Student: Which part of the target does this minibinder cover? The target is a YbjN domain-containing protein from Myxococcales, possibly just one domain of it: MGQLFDALERYFEDDDWHSERRDETTLEFRVDYGEGREWGCLALAIEDAEQFLFYSVLLERAPEDRRAELGEFVIRANYGLQVGNFELDLDDGEVRFKTSIDVEGTSLDHQLWRNLVDLNLMMMGVYYDGLMAVIGGDKTAAEAIAAIESRETSDA

The starting binder is: RSRRRPGSPIRVPVQYFLEDDRGRFRPAPHPIVYRTTDEAEAERIIAEARASVTDPRVSVDVMLIL

Tutor: It covers a largely hydrophobic helical patch around the target's Met122 and Val126, flanked by Asp15 and Asp16, the strand carrying Tyr33, and a loop from Glu149 to Arg151. All structures and binding outcomes here are computed, and none is confirmed by measurement.

Student: Each candidate changes the binder, and the reference is the best design so far. Does binding rise with tyrosine in place of Arg26?

Tutor: No, it is predicted to fall. From the second strand, Arg26 hydrogen-bonds to the backbone of the target's Ala77 and Tyr79 and forms a salt bridge with Glu149. Tyrosine lacks the charge and holds no lasting contact.

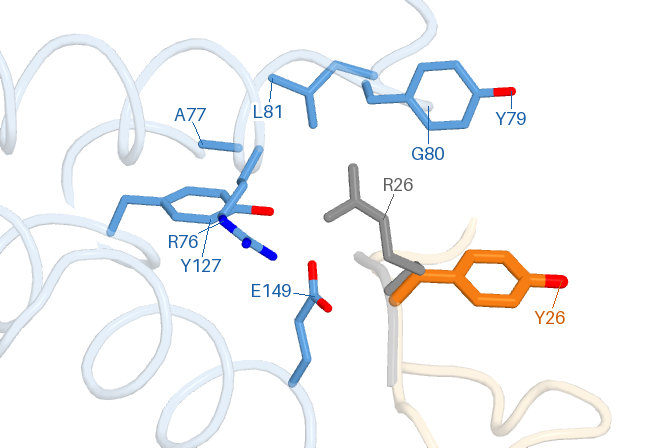
Tyrosine in place of Arg26 near the target's Ala77, Tyr79 and Glu149, with the old side chain gray, the new one orange and target residues blue. Dashes in these pictures mark polar contacts in a single prediction; only those that persist from model to model count as bonds in the text.

Student: How would you characterise histidine in place of Val14 with glutamine in place of Pro31?

Tutor: Greatly impaired binding is predicted. Val14 only grazes the target's Met122, while the loop residue Pro31 rests against Leu119. The candidate has no reliable pose, so its contacts cannot tell us which change is responsible.

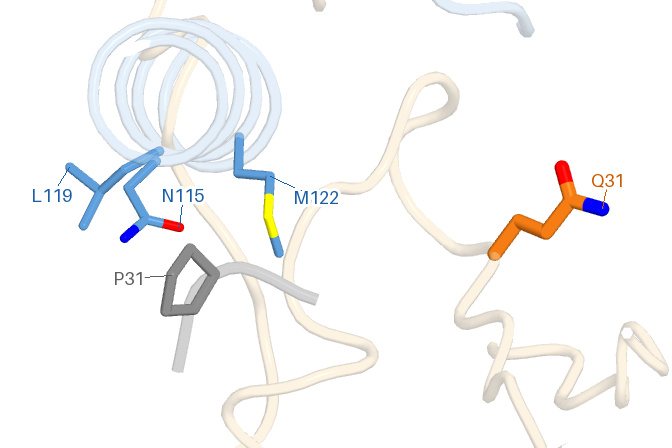
Glutamine in place of Pro31, overlaid on the reference pose, near the target's Leu119 and Met122.

Student: Is tryptophan in place of Arg26 worth it?

Tutor: Probably not; binding is predicted to fall. The ring lies against the target's Gly80, which apparently cannot make up for arginine's lost hydrogen bonds and salt bridge.

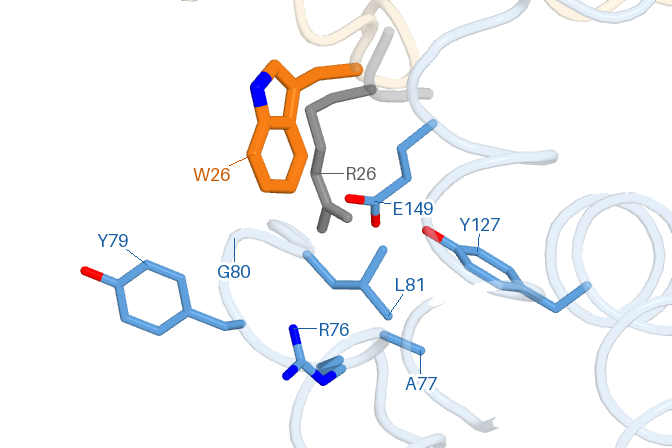
Tryptophan in place of Arg26 near the target's Tyr79, Gly80 and Glu149.

Student: Are valine in place of Phe17, glutamine in place of Arg26 and arginine in place of Ile65 harmful or helpful together?

Tutor: Very harmful, by prediction. In the reference, Phe17 touches the target's Val126 and Arg151, Ile65 touches Tyr33, and Arg26 makes its polar network. Losing that network is a plausible cause, but the changes come together and no trustworthy pose emerges.

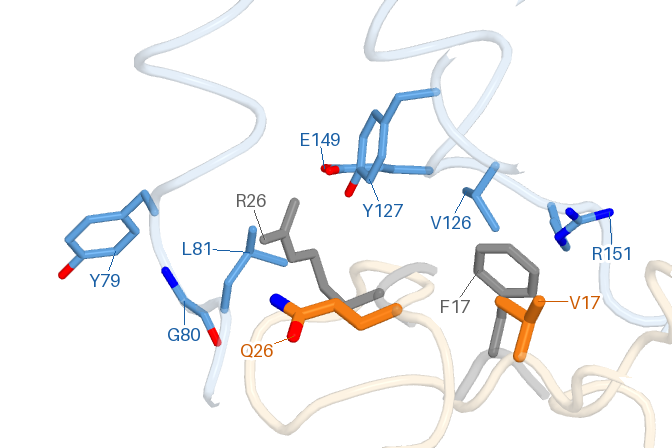
Glutamine in place of Arg26 and valine in place of Phe17, with the target's Tyr79, Val126, Glu149 and Arg151.

Student: Does binding rise with phenylalanine in place of Pro13 and methionine in place of Phe17?

Tutor: Yes, a large rise is predicted, and this becomes the reference. Both sit in the first strand. Pro13 touches the target's Tyr33 and Met122, whereas phenylalanine lies against Asp118, Leu121 and Met122. Met17 merely brushes Val126 and Ile148. The new ring probably covers the hydrophobic helix face better, though neither change is tested alone.

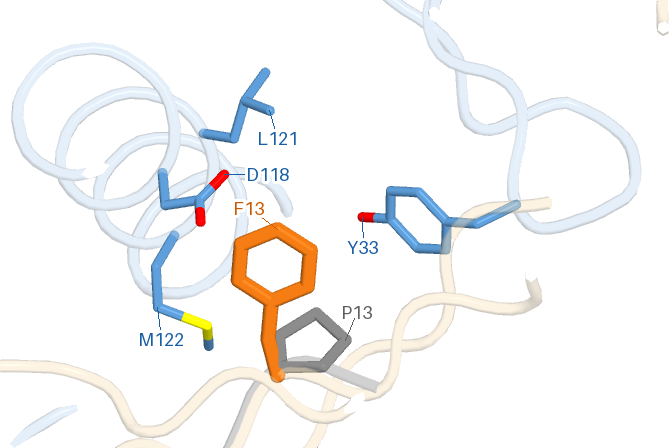
Phenylalanine in place of Pro13 near the target's Tyr33, Asp118, Leu121 and Met122.

Student: What is the outcome of asparagine in place of Arg24 with lysine in place of Arg35?

Tutor: Essentially unchanged binding is predicted, so the reference stays. Asn24 gives up arginine's salt bridge to the target's Glu149 and hydrogen bond to the Arg76 backbone. Lys35, in the third strand, keeps the salt bridges to Asp15 and Asp16. Arg24's contacts seem dispensable in this pairing.

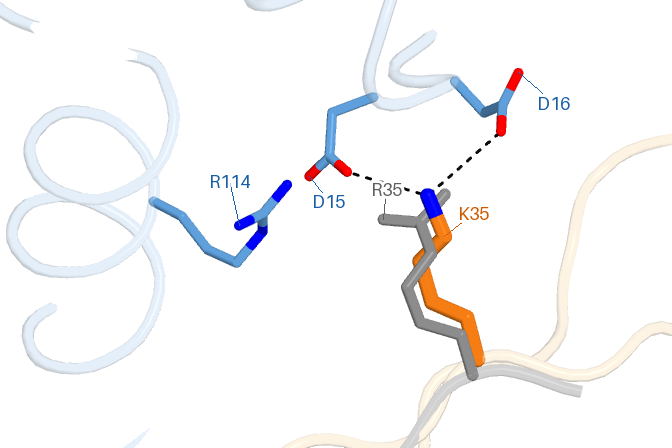
Lysine in place of Arg35 near the target's Asp15, Asp16 and Arg114.

Student: I'm thinking about arginine in place of Phe25 with leucine in place of Val58. Worth it?

Tutor: Probably not; weaker binding is expected. Arg25 keeps the backbone hydrogen bond to the target's Glu149 and still lies along that loop, but brings positive charge close to Arg151. Leu58 loses valine's backbone hydrogen bond to Arg151. Either the repulsion or the lost bond could matter.

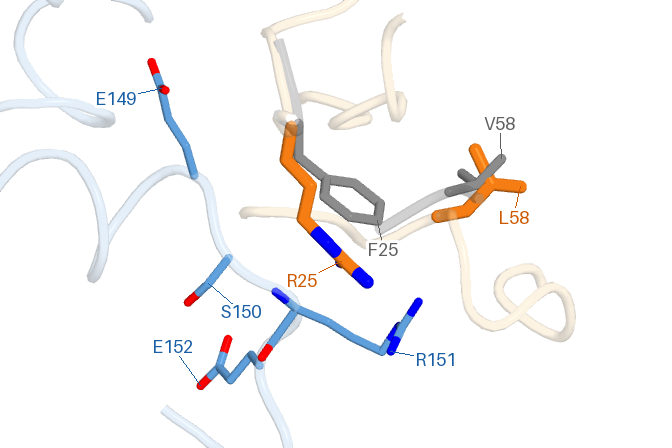
Arginine in place of Phe25 and leucine in place of Val58 near the target's Glu149, Ser150 and Arg151.

Student: Is asparagine in place of Arg26 harmful or helpful?

Tutor: It is predicted to be very harmful. In this reference, Arg26 also hydrogen-bonds to the target's Tyr127. Asparagine makes no stable contact, probably because it is too short and uncharged, polar though it is.

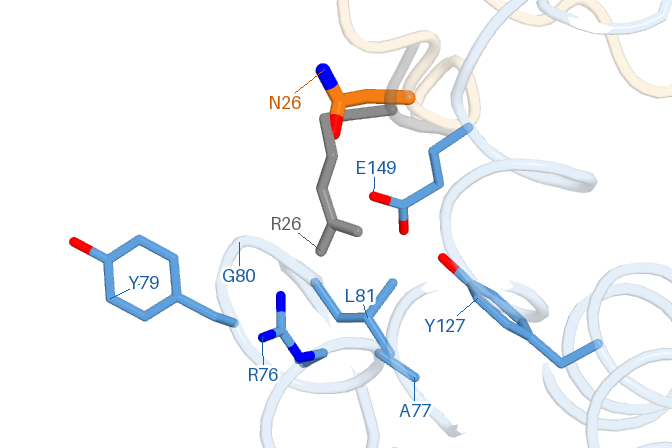
Asparagine in place of Arg26 near the target's Ala77, Tyr79, Tyr127 and Glu149.

Student: Does binding rise with serine in place of Arg4, aspartate in place of Pro31 and phenylalanine in place of Pro56?

Tutor: No, the prediction is a fall. Of these loop positions, 4 and 56 have little or no contact before or after. Asp31 keeps proline's contact with the target's Met122 but loses Leu119, and the pose shifts. A carboxylate may suit this greasy patch poorly, though its effect is not isolated.

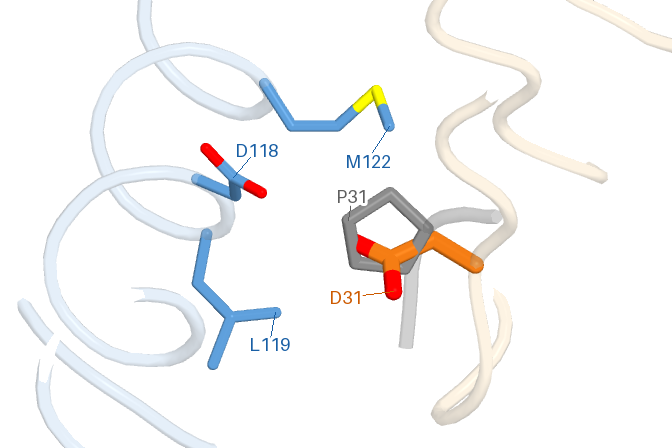
Aspartate in place of Pro31 near the target's Asp118, Leu119 and Met122.

Student: How do asparagine in place of Arg11 and valine in place of Phe25 fare?

Tutor: Predicted binding is severely impaired. Asn11 still touches the target's Trp17 but loses the hydrogen bond to the Asp15 backbone. Val25 keeps its backbone bond to Glu149 but no longer reaches Arg151. Both side chains are shorter, and either loss may contribute.

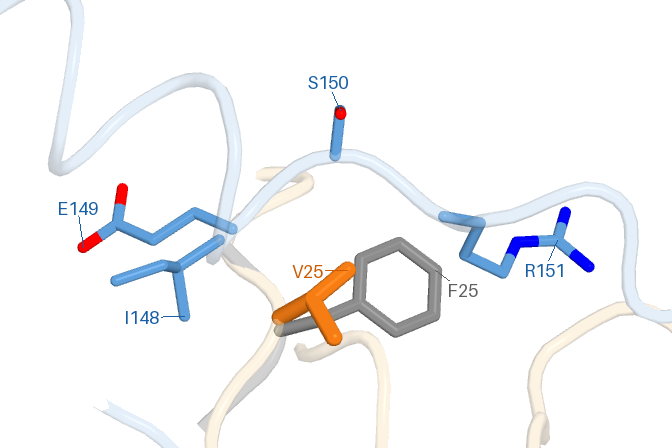
Valine in place of Phe25 near the target's Glu149, Ser150 and Arg151.

Student: Would leucine in place of Phe13, isoleucine in place of Leu64 and tryptophan in place of Leu66 be worthwhile?

Tutor: Probably not; a drop in binding is predicted. Leu13 retains the target's Met122 but loses Asp118 and Leu121. Positions 64 and 66 only skim the strand around the target's Asp32, before and after. The smaller side chain at 13 is the likeliest cause, but remains an inference.

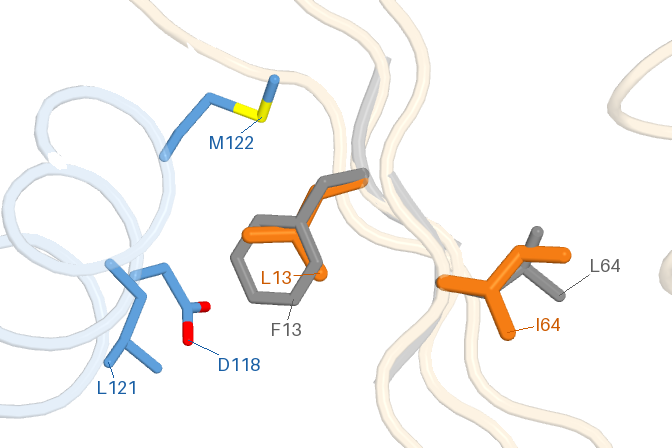
Leucine in place of Phe13, from the candidate that also has isoleucine in place of Leu64, near the target's Asp118, Leu121 and Met122.

Student: Does valine in place of Arg26 harm or help the complex?

Tutor: It harms it greatly in the prediction. Valine's side chain can neither donate hydrogen bonds nor pair with the target's Glu149, and it finds no lasting contact to replace them.

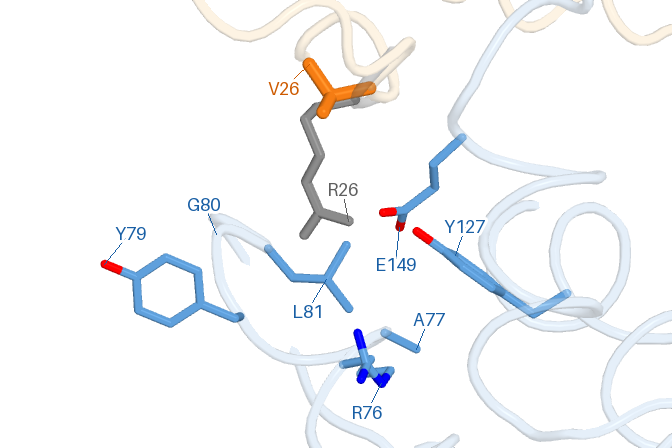
Valine in place of Arg26 near the target's Ala77, Tyr79, Tyr127 and Glu149.

Student: Does binding rise with tyrosine in place of Asp55?

Tutor: Yes, it is predicted to rise, making this the reference. Asp55, in a loop, grazes the target's Arg151, and tyrosine has no persistent contact, so local contacts do not explain the gain. The pose shifts: the binder's Phe13, Met17 and Pro27 gain packing against the target's Tyr33, Val126 and Tyr127 respectively, while some other contacts go. The benefit may be indirect.

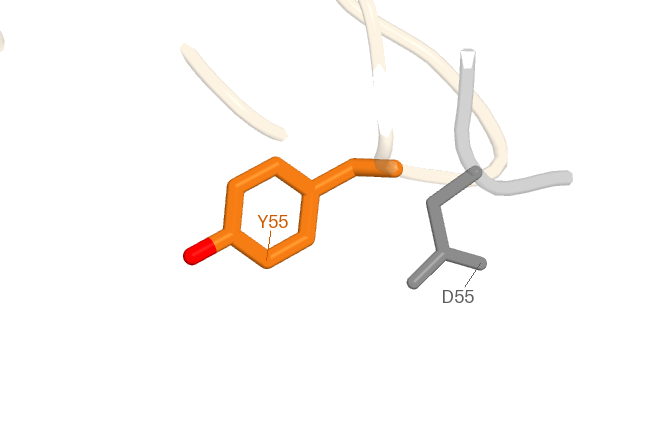
Tyrosine in place of Asp55, with the old binder overlaid on the new pose and no target residue near enough to draw.

Student: How would you describe the effect of arginine in place of Leu64?

Tutor: Predicted binding is about the same, and the reference stays. This fourth-strand position now hydrogen-bonds to the target's Asp32 backbone to backbone, which either residue can do.

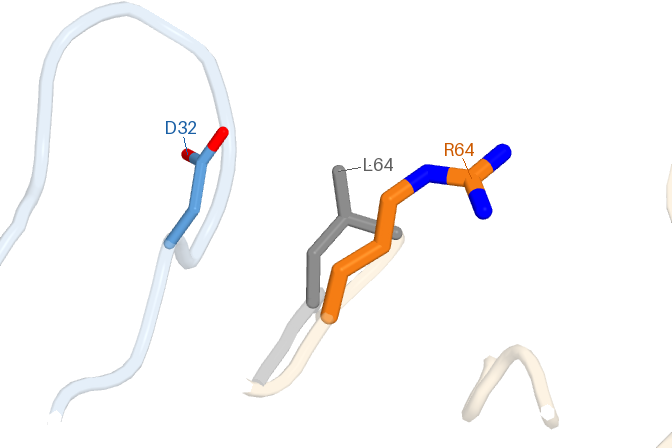
Arginine in place of Leu64 beside the target's Asp32.

Student: What about histidine in place of Arg26, tyrosine in place of Pro56 and leucine in place of Asp61? Worth it?

Tutor: Probably not; a steep fall in binding is predicted. His26 only brushes the target's Tyr79 and Glu149, and Tyr56 loses proline's faint touch on Arg151. Leu61 keeps Tyr33 and trades a salt bridge with Arg37 for packing against Met122 and Gly125. The single changes at 26 make arginine's loss the main suspect.

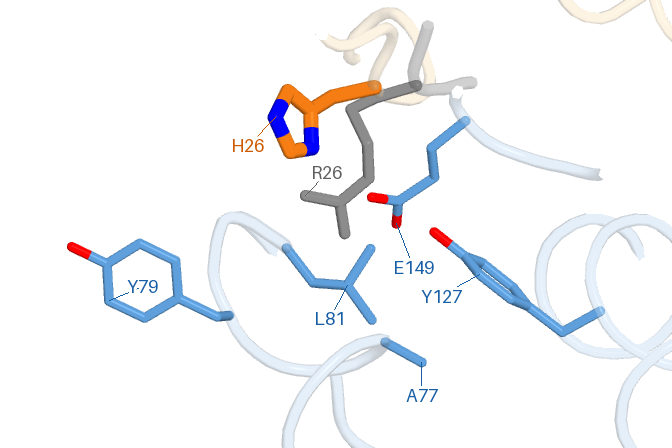
Histidine in place of Arg26 near the target's Tyr79, Tyr127 and Glu149.

Student: Are tyrosine in place of Phe25, glutamine in place of Arg35 and glutamine in place of Ile65 harmful or helpful?

Tutor: Helpful, by prediction, and all are carried forward. Tyr25 preserves phenylalanine's contacts with the target's Glu149, Ser150 and Arg151. Gln35 exchanges a salt bridge to Asp15 for hydrogen bonds to that residue's backbone and to Asp16, and removes a positive charge near Arg114. Gln65 leaves Trp17 and hydrogen-bonds to the His18 backbone. Better polar matching may explain the gain, but no single change can take credit.

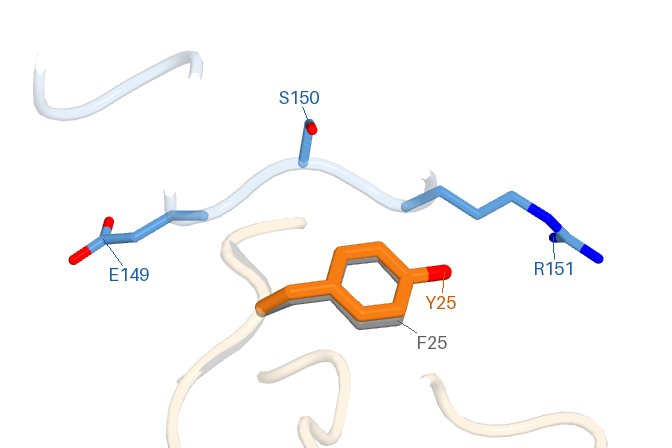
Tyrosine in place of Phe25 near the target's Glu149, Ser150 and Arg151.

Student: Which design is best overall?

Tutor: That candidate, with a confidently modelled interface and far better predicted binding than the start. It carries Phe13, Met17, Tyr25, Gln35, Tyr55 and Gln65: RSRRRPGSPIRVFVQYMLEDDRGRYRPAPHPIVYQTTDEAEAERIIAEARASVTYPRVSVDVMLQL

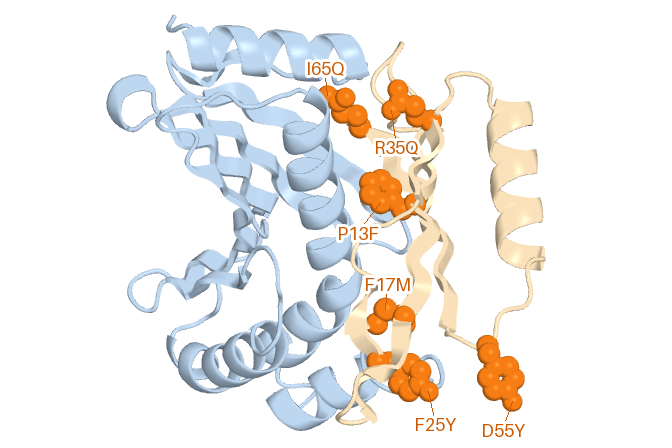
The final complex, with the target pale blue, the binder pale orange and side chains that differ from the start as orange spheres.

Student: So what does this target want from a binder?

Tutor: The predictions most clearly favor arginine at binder position 26, a long, charged donor reaching the target's Ala77, Tyr79, Tyr127 and Glu149. Every replacement tried, whether aromatic, polar or small and hydrophobic, accompanies weaker predicted binding.

On evidence from combined changes, they favor aromatic rings at 13, against the target's Leu121 and Met122, and at 25, along the Glu149 loop. They also lean toward keeping Arg11 and Pro31, with neutral hydrogen-bonding side chains at 35 and 65. Tyrosine is favored at 55 for unclear reasons, while 64 accepts leucine or arginine. Beyond keeping Arg26, they suggest avoiding smaller side chains at 13 and 25, positive charge beside the target's Arg151, and polar replacements for the binder's Pro31.